# What a BolA Family Regulator Asks of Its Binder

The target is a BolA family transcriptional regulator from Acetobacteraceae, and the binder is a small designed protein.

Target sequence: MAENERARRIEAILKEALAPEVVEIHDDSARHAHHAGTRELGGGGETHFNIMVISRRFNGMSRIARHRLVHDLLAQEFSSGLHALSLVLNDKV

Starting binder: MSAEEIFEKAREKLIEIVRKKYKEFKKFEKIELILSYEDGLVYKIYLEEGIYLTVTFIFDDEDKLVVAFVYFNKNGKPIGDYTEMKFSFEELSQ

This is the structural model for those sequences.
């Protein structure tokens, strides 16, 4: 469905950049539907995501560096309507 | 100091900085916690109608830092890239 297009772009971006063993992406926008930011975008979904990534490429990276990398990778999504992320970023299971 | 206390002090420092940097906007109307997860908190800070910040605070106990990724939003859309602000645990303990 076209409604999952941001999630598909995020998955593709993370797979290309991180070659992850695991990537899980959950659109959590329904829990935040009453926030003013969601109302201002006029759209229902794809504004709040819970993301888990397991990738060996995180090895040796601090927690802040891992978060910075993901925010940088998803910069275009933030500029087009992504509001918030919760992230679980591990280098092994 | 607990992680909750550290985040609260970092939020207070951020609010102080934001008020000085954006003093030409109307007084802050509200601060809304929109997401809470193991590594961090996400806040929305309203500067005026249609203008707000989205702030992700991340706690790094190894480096003894709290880092904020700050997005400026206008008309429901982020403008430009985030800015990064850092707060050491030491300065937050003062």
């Amino acid at each position: 469905m076209a409604e999952n297009e941001r999630a598909r772009r995020i998955e593709a971006i993370l797979k290309e950049a991180l070659a992850p063993e695991v990537v899980e992406i959950h659109d959590d926008s329904a829990r935040h539907a009453h926030h003013a930011g969601t109302r201002e975008l006029g759209g229902g979904g794809e504004t709040h995501f819970n993301i888990m990534v397991i990738s060996r490429r995180f090895n040796g990276m601090s927690r802040i560096a891992r978060h910075r990398l993901v925010h940088d990778l998803l910069a275009q999504e933030f500029s087009s309507g992504l509001h918030a992320l919760s992230l679980v970023l591990n280098d092994k299971v | 100091m607990s992680a909750e206390e550290i985040f609260e002090k970092a939020r207070e420092k951020l609010i102080e900085i934001v008020r000085k940097k954006y003093k030409e906007f109307k007084k802050f109307e509200k601060i809304e916690l929109i997401l809470s997860y193991e590594d961090g908190l996400v806040y929305k800070i309203y500067l005026e109608e249609g203008i707000y910040l989205t702030v992700t605070f991340i706690f790094d106990d190894e480096d003894k830092l709290v880092v904020a990724f700050v997005y400026f939003n206008k008309n429901g859309k982020p403008i430009g890239d985030y800015t990064e602000m850092k707060f050491s645990f030491e300065e937050l303990s003062q």

Every structure and every effect described here is computed, with designs judged on their modelled binding interface, and nothing was measured in a lab.

## Strand one meets strand four

The first round makes two substitutions in the starting design: I34V on the binder's first strand and Y71H on its fourth. The likely effect of the pair is that binding gets weaker. In the starting design, I34 makes a backbone hydrogen bond to the target's H32 and packs against the target's H35. V34 has only light contact with the target's H32, H48 and A84. At the other site, Y71 hydrogen-bonds to the target's H71 and rests on its F78, while the new histidine keeps only F78. Valine's smaller side chain may explain part of the loss, but the two changes can't be separated. The starting design remains the running best.

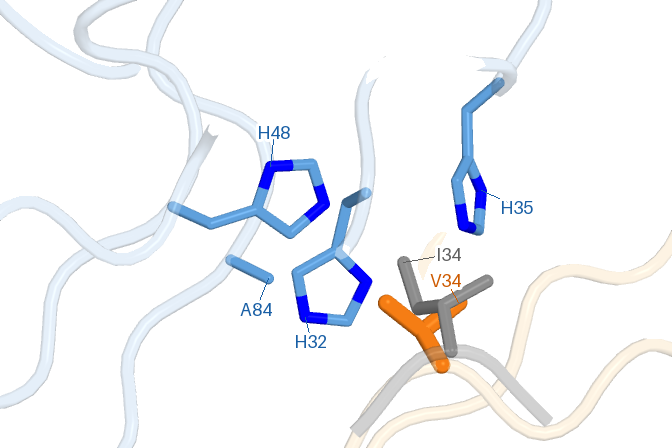
Binder substitution I34V near target residues H32, H35, H48 and A84, with the old side chain in gray, the new one in orange and the target in blue. In every panel, a dashed line is a polar contact in that particular model; the text goes by what most predictions agree on, which may be fewer bonds.

Round two returns to both positions and adds a third: I34L, Y71M and E84M, the last on strand five. Note on this trio: predicted binding goes down, and by a large margin. E84 had formed a salt bridge with the target's R68, and methionine has no charge to replace it, which is a plausible contributor. The model gives no reliable placement for the altered complex, so the new contacts can't be read. None of the three is kept.

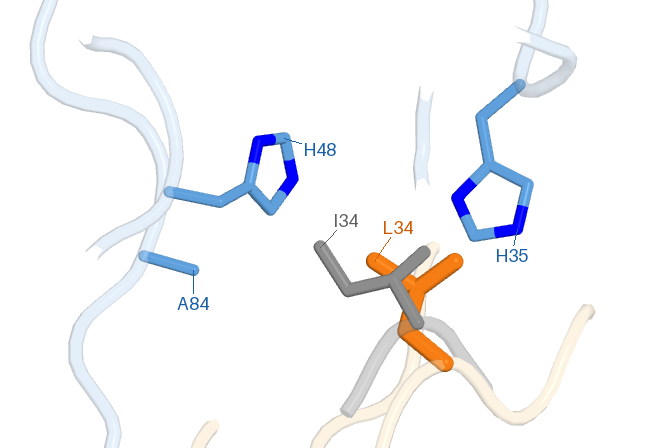
Binder substitution I34L near target residues H35, H48 and A84.

## The Y82 loop and the charge at R68

Round three combines E32L on strand one, Y82L in a loop and K86W on strand five. Together they are expected to weaken the complex with the target severely. E32 had only grazed the target's H35, and K86 sat close to R68, a target residue of the same charge. Y82 was doing more, packing on the target's H71 and D72 and hydrogen-bonding to D72. Leucine can't make that hydrogen bond, which may be part of the problem. Again the predicted pose is too uncertain to show what replaced these contacts, and the starting design stays in place.

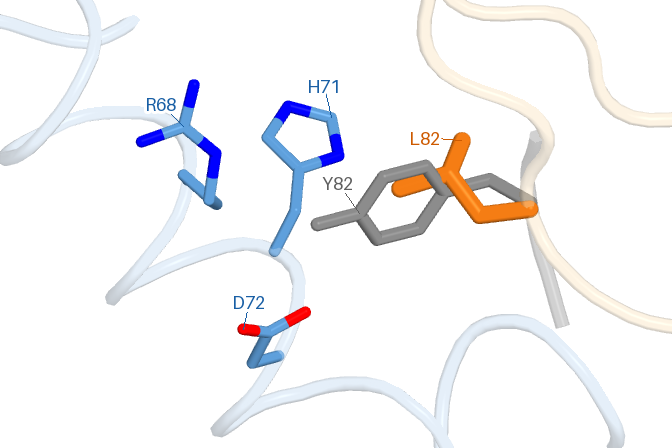
Binder substitution Y82L, laid onto the earlier design's pose, near target residues R68, H71 and D72.

Round four substitutes Y37L on strand one, F69Q on strand four and E84A on strand five. The predicted outcome, with the running best as the point of comparison, is a heavy loss. Y37 had hydrogen-bonded to the target's H67 and packed on H67, S86 and L87. F69 had covered the target's H67, R68 and H71, and E84 had held its salt bridge with R68. The replacements give up a hydroxyl, an aromatic ring and a charge, and losing all three at once could well be costly. With no dependable pose, the damage can't be assigned to any one of them, and all three are dropped.

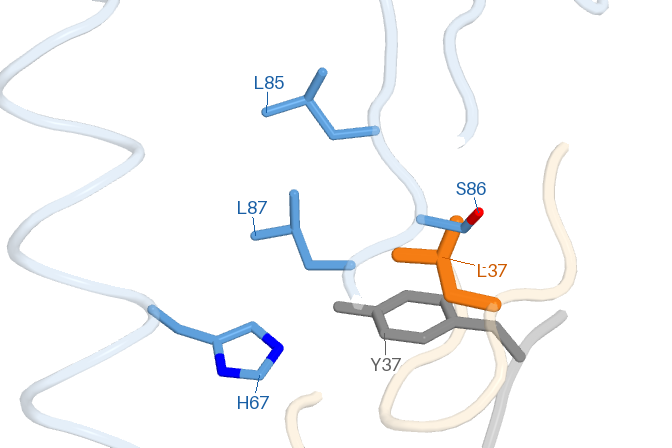
Binder substitution Y37L, laid onto the earlier design's pose, near target residues H67, L85, S86 and L87.

## From the F78 contact to strand two

In round five, Y71H comes back, this time beside E49K in a loop. Bearing both substitutions, the binder is predicted to bind the target less strongly. Position 49 has no steady contact with the target before or after the change. H71 on the binder keeps its packing on the target's F78 but loses the tyrosine's hydrogen bond to the target's H71. Nearby, the binder's P78 also lets go of F78. That thinner contact may matter, though the contacts don't show how much E49K contributes. The running best is unchanged.

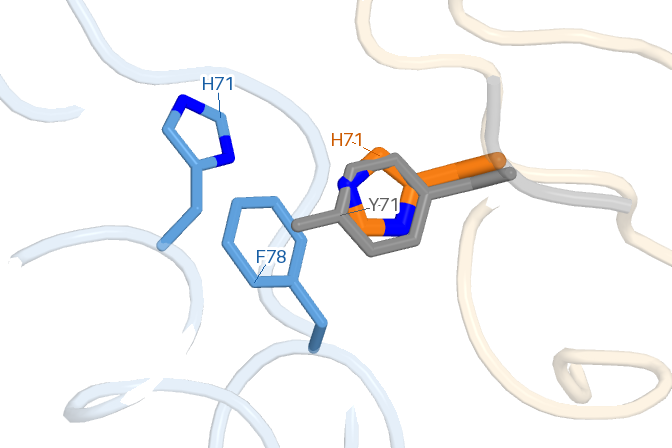
Binder substitution Y71H near target residues H71 and F78.

Round six places L35F on strand one, D39F in the loop after it and I58S on strand three. The likely effect is that binding gets much weaker. L35 had packed on the target's H32, A84 and L85, and I58 on its R63, I64 and H67. D39 had touched R63 and H67 and formed a salt bridge with R63. An uncharged phenylalanine can't pair with that arginine, one likely source of trouble among three. The model finds no trustworthy arrangement for this version, and the starting design carries on.

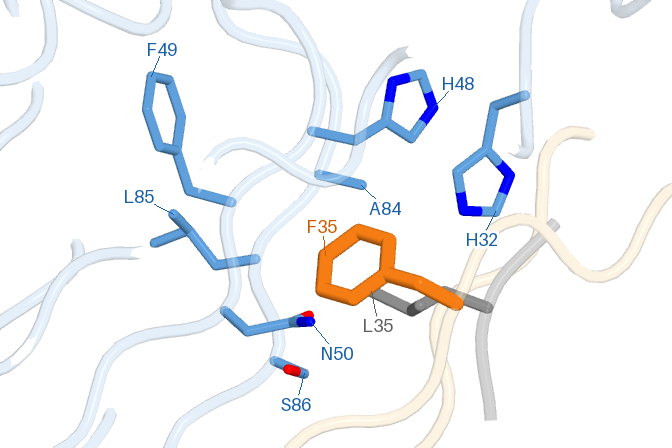
Binder substitution L35F, laid onto the earlier design's pose, near target residues H32, H48, F49, N50, A84, L85 and S86.

Round seven pairs K44R on strand two with L65Q on strand four. Note on the pair: predicted binding goes down. The arginine looks useful by itself, since K44 only brushed the target's A36, G37 and E40 while R44 hydrogen-bonds to the target's H83. L65 had packed on the target's I64, and Q65 has no steady contact. A polar glutamine is a poor match for a greasy isoleucine, which may be why the round falls short. Neither change is adopted.

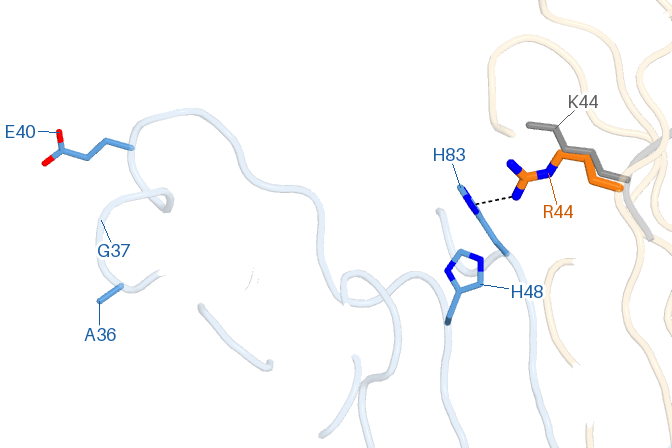
Binder substitution K44R near target residues A36, G37, E40, H48 and H83.

Round eight tries D60E on strand three, Y71M on strand four and E84R on strand five. The trio is expected to weaken the complex with the target by a wide margin. D60 had packed on the target's I64, and Y71 had made its contacts with the target's H71 and F78. At position 84, the salt bridge partner becomes an arginine facing the target's R68, and like charges repel, so this change is a reasonable suspect. The predicted pose is too unsure to confirm it, and the starting design is still the one to build on.

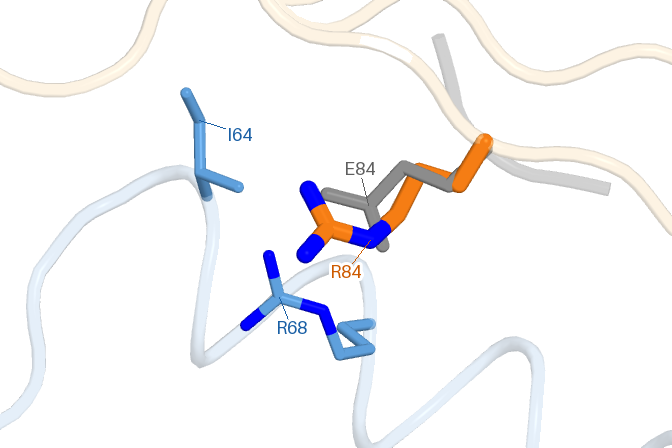
Binder substitution E84R, laid onto the earlier design's pose, near target residues I64 and R68.

## Charge on strand two, and the D39 loop

Round nine combines E32D on strand one, K44E on strand two and Y71H on strand four. The predicted binding outcome, set against the running best, is a gain. E44 hydrogen-bonds to the target's H83, and the binder's Y52 now packs on that same histidine. D60's side chain picks up a hydrogen bond to the backbone of the target's I64. There are losses too: D32 has no steady contact, L65 leaves I64, and the binder's H71 keeps F78 without the old hydrogen bond to the target's H71. An acidic side chain is a natural partner for a histidine, so K44E may be helping, but the round doesn't isolate it. All three substitutions are carried forward into a new running best.

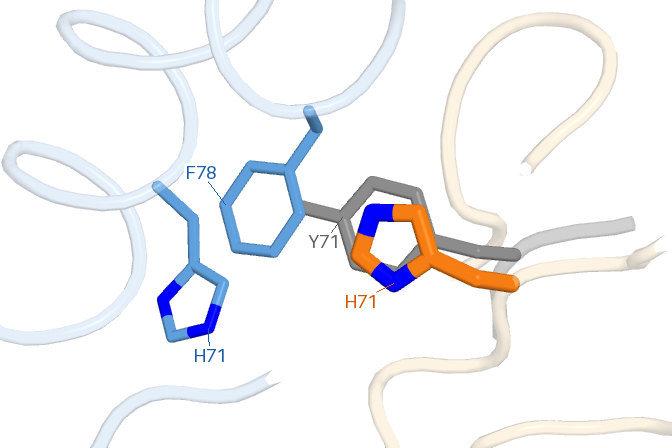
Binder substitution Y71H near target residues H71 and F78.

Round ten adds D39I in the loop, V42L on strand two and K86Y on strand five to that design. Bearing these substitutions, the binder is predicted to bind the target far less strongly. Some contacts improve: L42 packs on the target's A84, and Y86 hydrogen-bonds to R68 where a like charge used to sit. But I39 only packs on the target's R63, with no salt bridge, and Y37 loses its hydrogen bond to the target's H67. Giving up the charge pairing with R63 probably hurts, though it is one change among three. The design from round nine stays ahead.

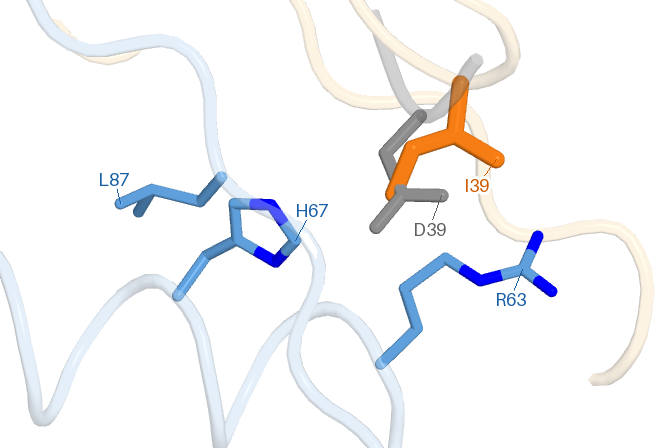
Binder substitution D39I near target residues R63, H67 and L87.

Round eleven tests D39Q together with D60E. The likely effect is that binding gets weaker. This happens even though Q39 reaches widely, packing on the target's R63, H67 and V88 and hydrogen-bonding to N90 and the backbone of L89. E60 packs on the target's S62, R63 and I64, and its side chain bonds to the backbone of R63 instead of I64. Y37 again loses its hydrogen bond to the target's H67. Glutamine carries no charge, so it can't replace the salt bridge with R63, and the extra contacts may not make up for that. Both aspartates stay.

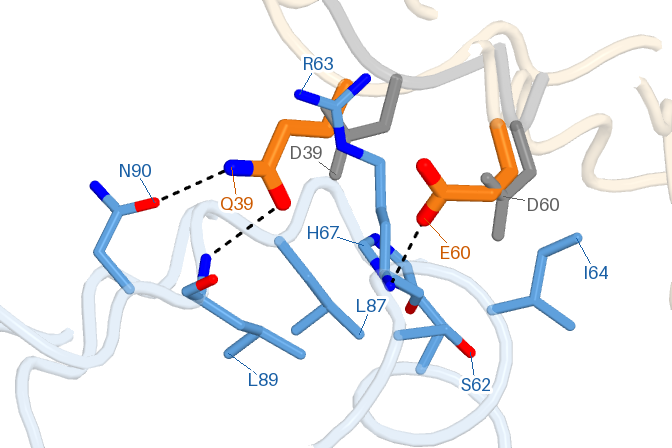
Binder substitutions D39Q and D60E near target residues S62, R63, I64, H67, L87, L89 and N90.

## Strand three and the Y82 loop

Round twelve changes Y52H and D60Y on strand three and V67F on strand four. Note on the three: predicted binding goes down sharply. H52 loses the tyrosine's contact with the target's H83. Y60 still bonds to the backbone of the target's I64 and also packs on R63, and F67 still packs on I64. The trouble shows up elsewhere, as Y37 loses its hold on the target's H67 and L87, and D39 no longer packs on R63. Two larger side chains may be crowding the interface, but that is only an inference. The running best keeps its original residues here.

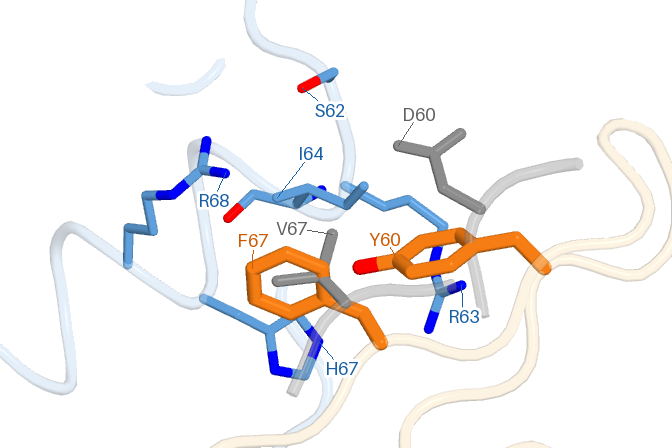
Binder substitutions D60Y and V67F near target residues S62, R63, I64, H67 and R68.

Round thirteen makes Y82Q in the loop and E84D on strand five. The two are expected to weaken the complex with the target greatly. D84 preserves the salt bridge with the target's R68. Q82, though, only skims the target's R68 and H71, and the hydrogen bond to D72 is gone. Glutamine lacks tyrosine's aromatic ring, which makes Y82Q the likelier culprit without proving it. Neither substitution goes forward.

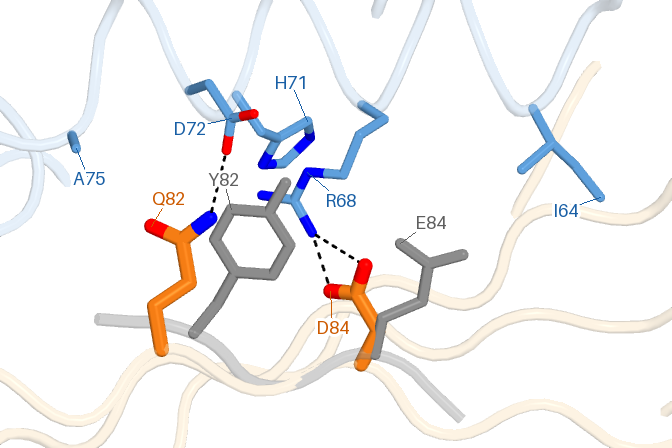
Binder substitutions Y82Q and E84D near target residues I64, R68, H71, D72 and A75.

Round fourteen repeats Y82Q alongside I34M on strand one and E84I on strand five. The predicted outcome, compared with the running best, is another large loss. I34 has only light contact with the target's H32, H83 and A84 in this version of the design, so there was less to lose at that position. Isoleucine at 84 can't form a salt bridge with R68, a likely cost on top of the missing tyrosine. The model settles on no clear pose, and the design from round nine holds its place.

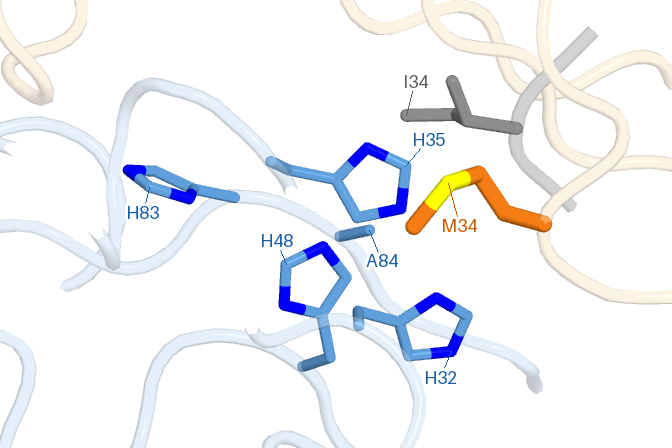
Binder substitution I34M near target residues H32, H35, H48, H83 and A84.

## F69 and the turn at position 78

Round fifteen pairs T54S on strand three with F69I on strand four. Bearing both, the binder is predicted to bind the target less strongly. S54 gains a side-chain hydrogen bond to the backbone of the target's H83, where T54 had only slight contact. F69 had packed on the target's H67, R68 and H71, and I69 keeps H71 alone. The smaller, non-aromatic side chain covers less, which may outweigh the serine's new bond. F69 and T54 both remain.

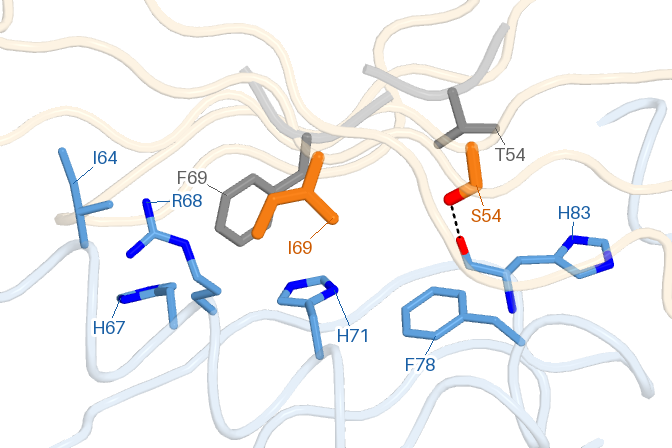
Binder substitutions F69I and T54S near target residues I64, H67, R68, H71, F78 and H83.

Round sixteen substitutes I58V on strand three and P78A in a loop. The likely effect is that binding gets stronger. V58 keeps the isoleucine's packing on the target's R63, I64 and H67. A78 still packs on the target's F78 and adds a backbone-to-backbone hydrogen bond with it. Around them, Y46 now packs on the target's A36 and K77 on its S79, while F69 gives up H71. Proline's backbone is less free to hydrogen-bond than alanine's, so P78A may be the source of the new bond, though its share of the gain is unknown. Both substitutions are kept.

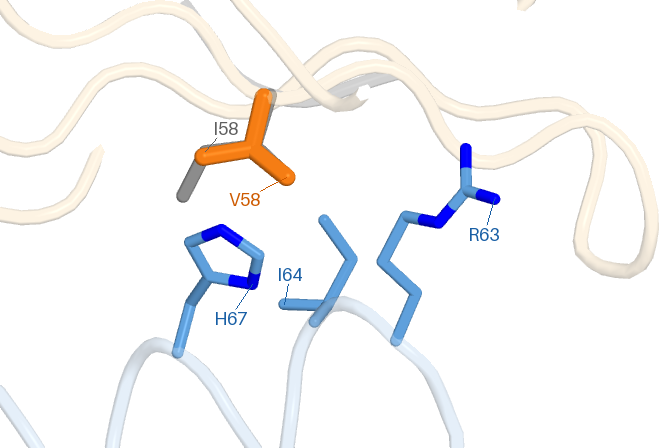
Binder substitution I58V near target residues R63, I64 and H67.

## The finished design

The round sixteen design is the best overall, and it is predicted to bind more strongly than the start. It carries E32D, K44E, I58V, Y71H and P78A.

Final binder: MSAEEIFEKAREKLIEIVRKKYKEFKKFEKIDLILSYEDGLVYEIYLEEGIYLTVTFVFDDEDKLVVAFVHFNKNGKAIGDYTEMKFSFEELSQ

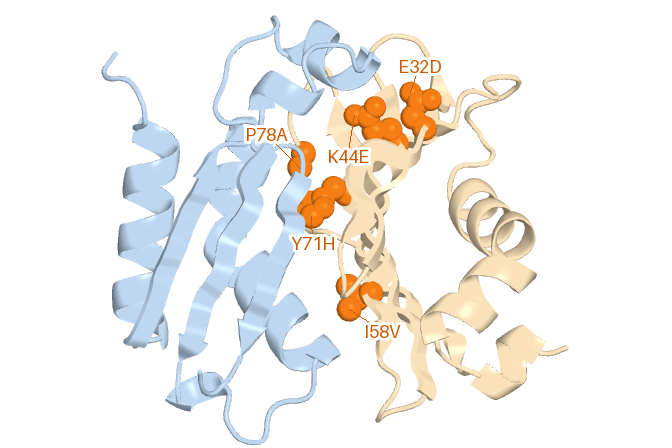
The whole final complex, with the target in pale blue, the binder in pale orange and the side chains that differ from the start shown as orange spheres.

## What this target wants from a binder

The predictions favor acidic side chains opposite the target's two arginines. D39 pairs with R63 and E84 with R68, and every replacement tried at either position came in a losing round. Even E84D, which kept its salt bridge, lost alongside Y82Q, so charge at 84 is not enough if the neighboring loop is disturbed.

They also favor aromatic residues at 37, 69 and 82. Y37 and Y82 add hydrogen bonds to the target's H67 and D72, and F69 covers H67 and R68. Smaller or non-aromatic substitutes at these positions never appeared in a winning round, though they always had company.

Greasy, medium-sized side chains suit positions 34 and 58. At 58, valine served well while serine was part of a heavy loss. At 34, isoleucine outlasted valine, leucine and methionine. Near the target's H83, glutamate at 44 looks better than arginine, although both can hydrogen-bond there. Position 71 is less settled: histidine appeared in losing and winning rounds alike, so its partners seem to matter.

The things to avoid are a positive charge facing R68, an uncharged residue facing R63, and bulkier side chains on strands three and four. New contacts alone are also a poor guide, because several weaker designs gained some. Most substitutions were tested in groups, so these are leanings from a model and not settled rules.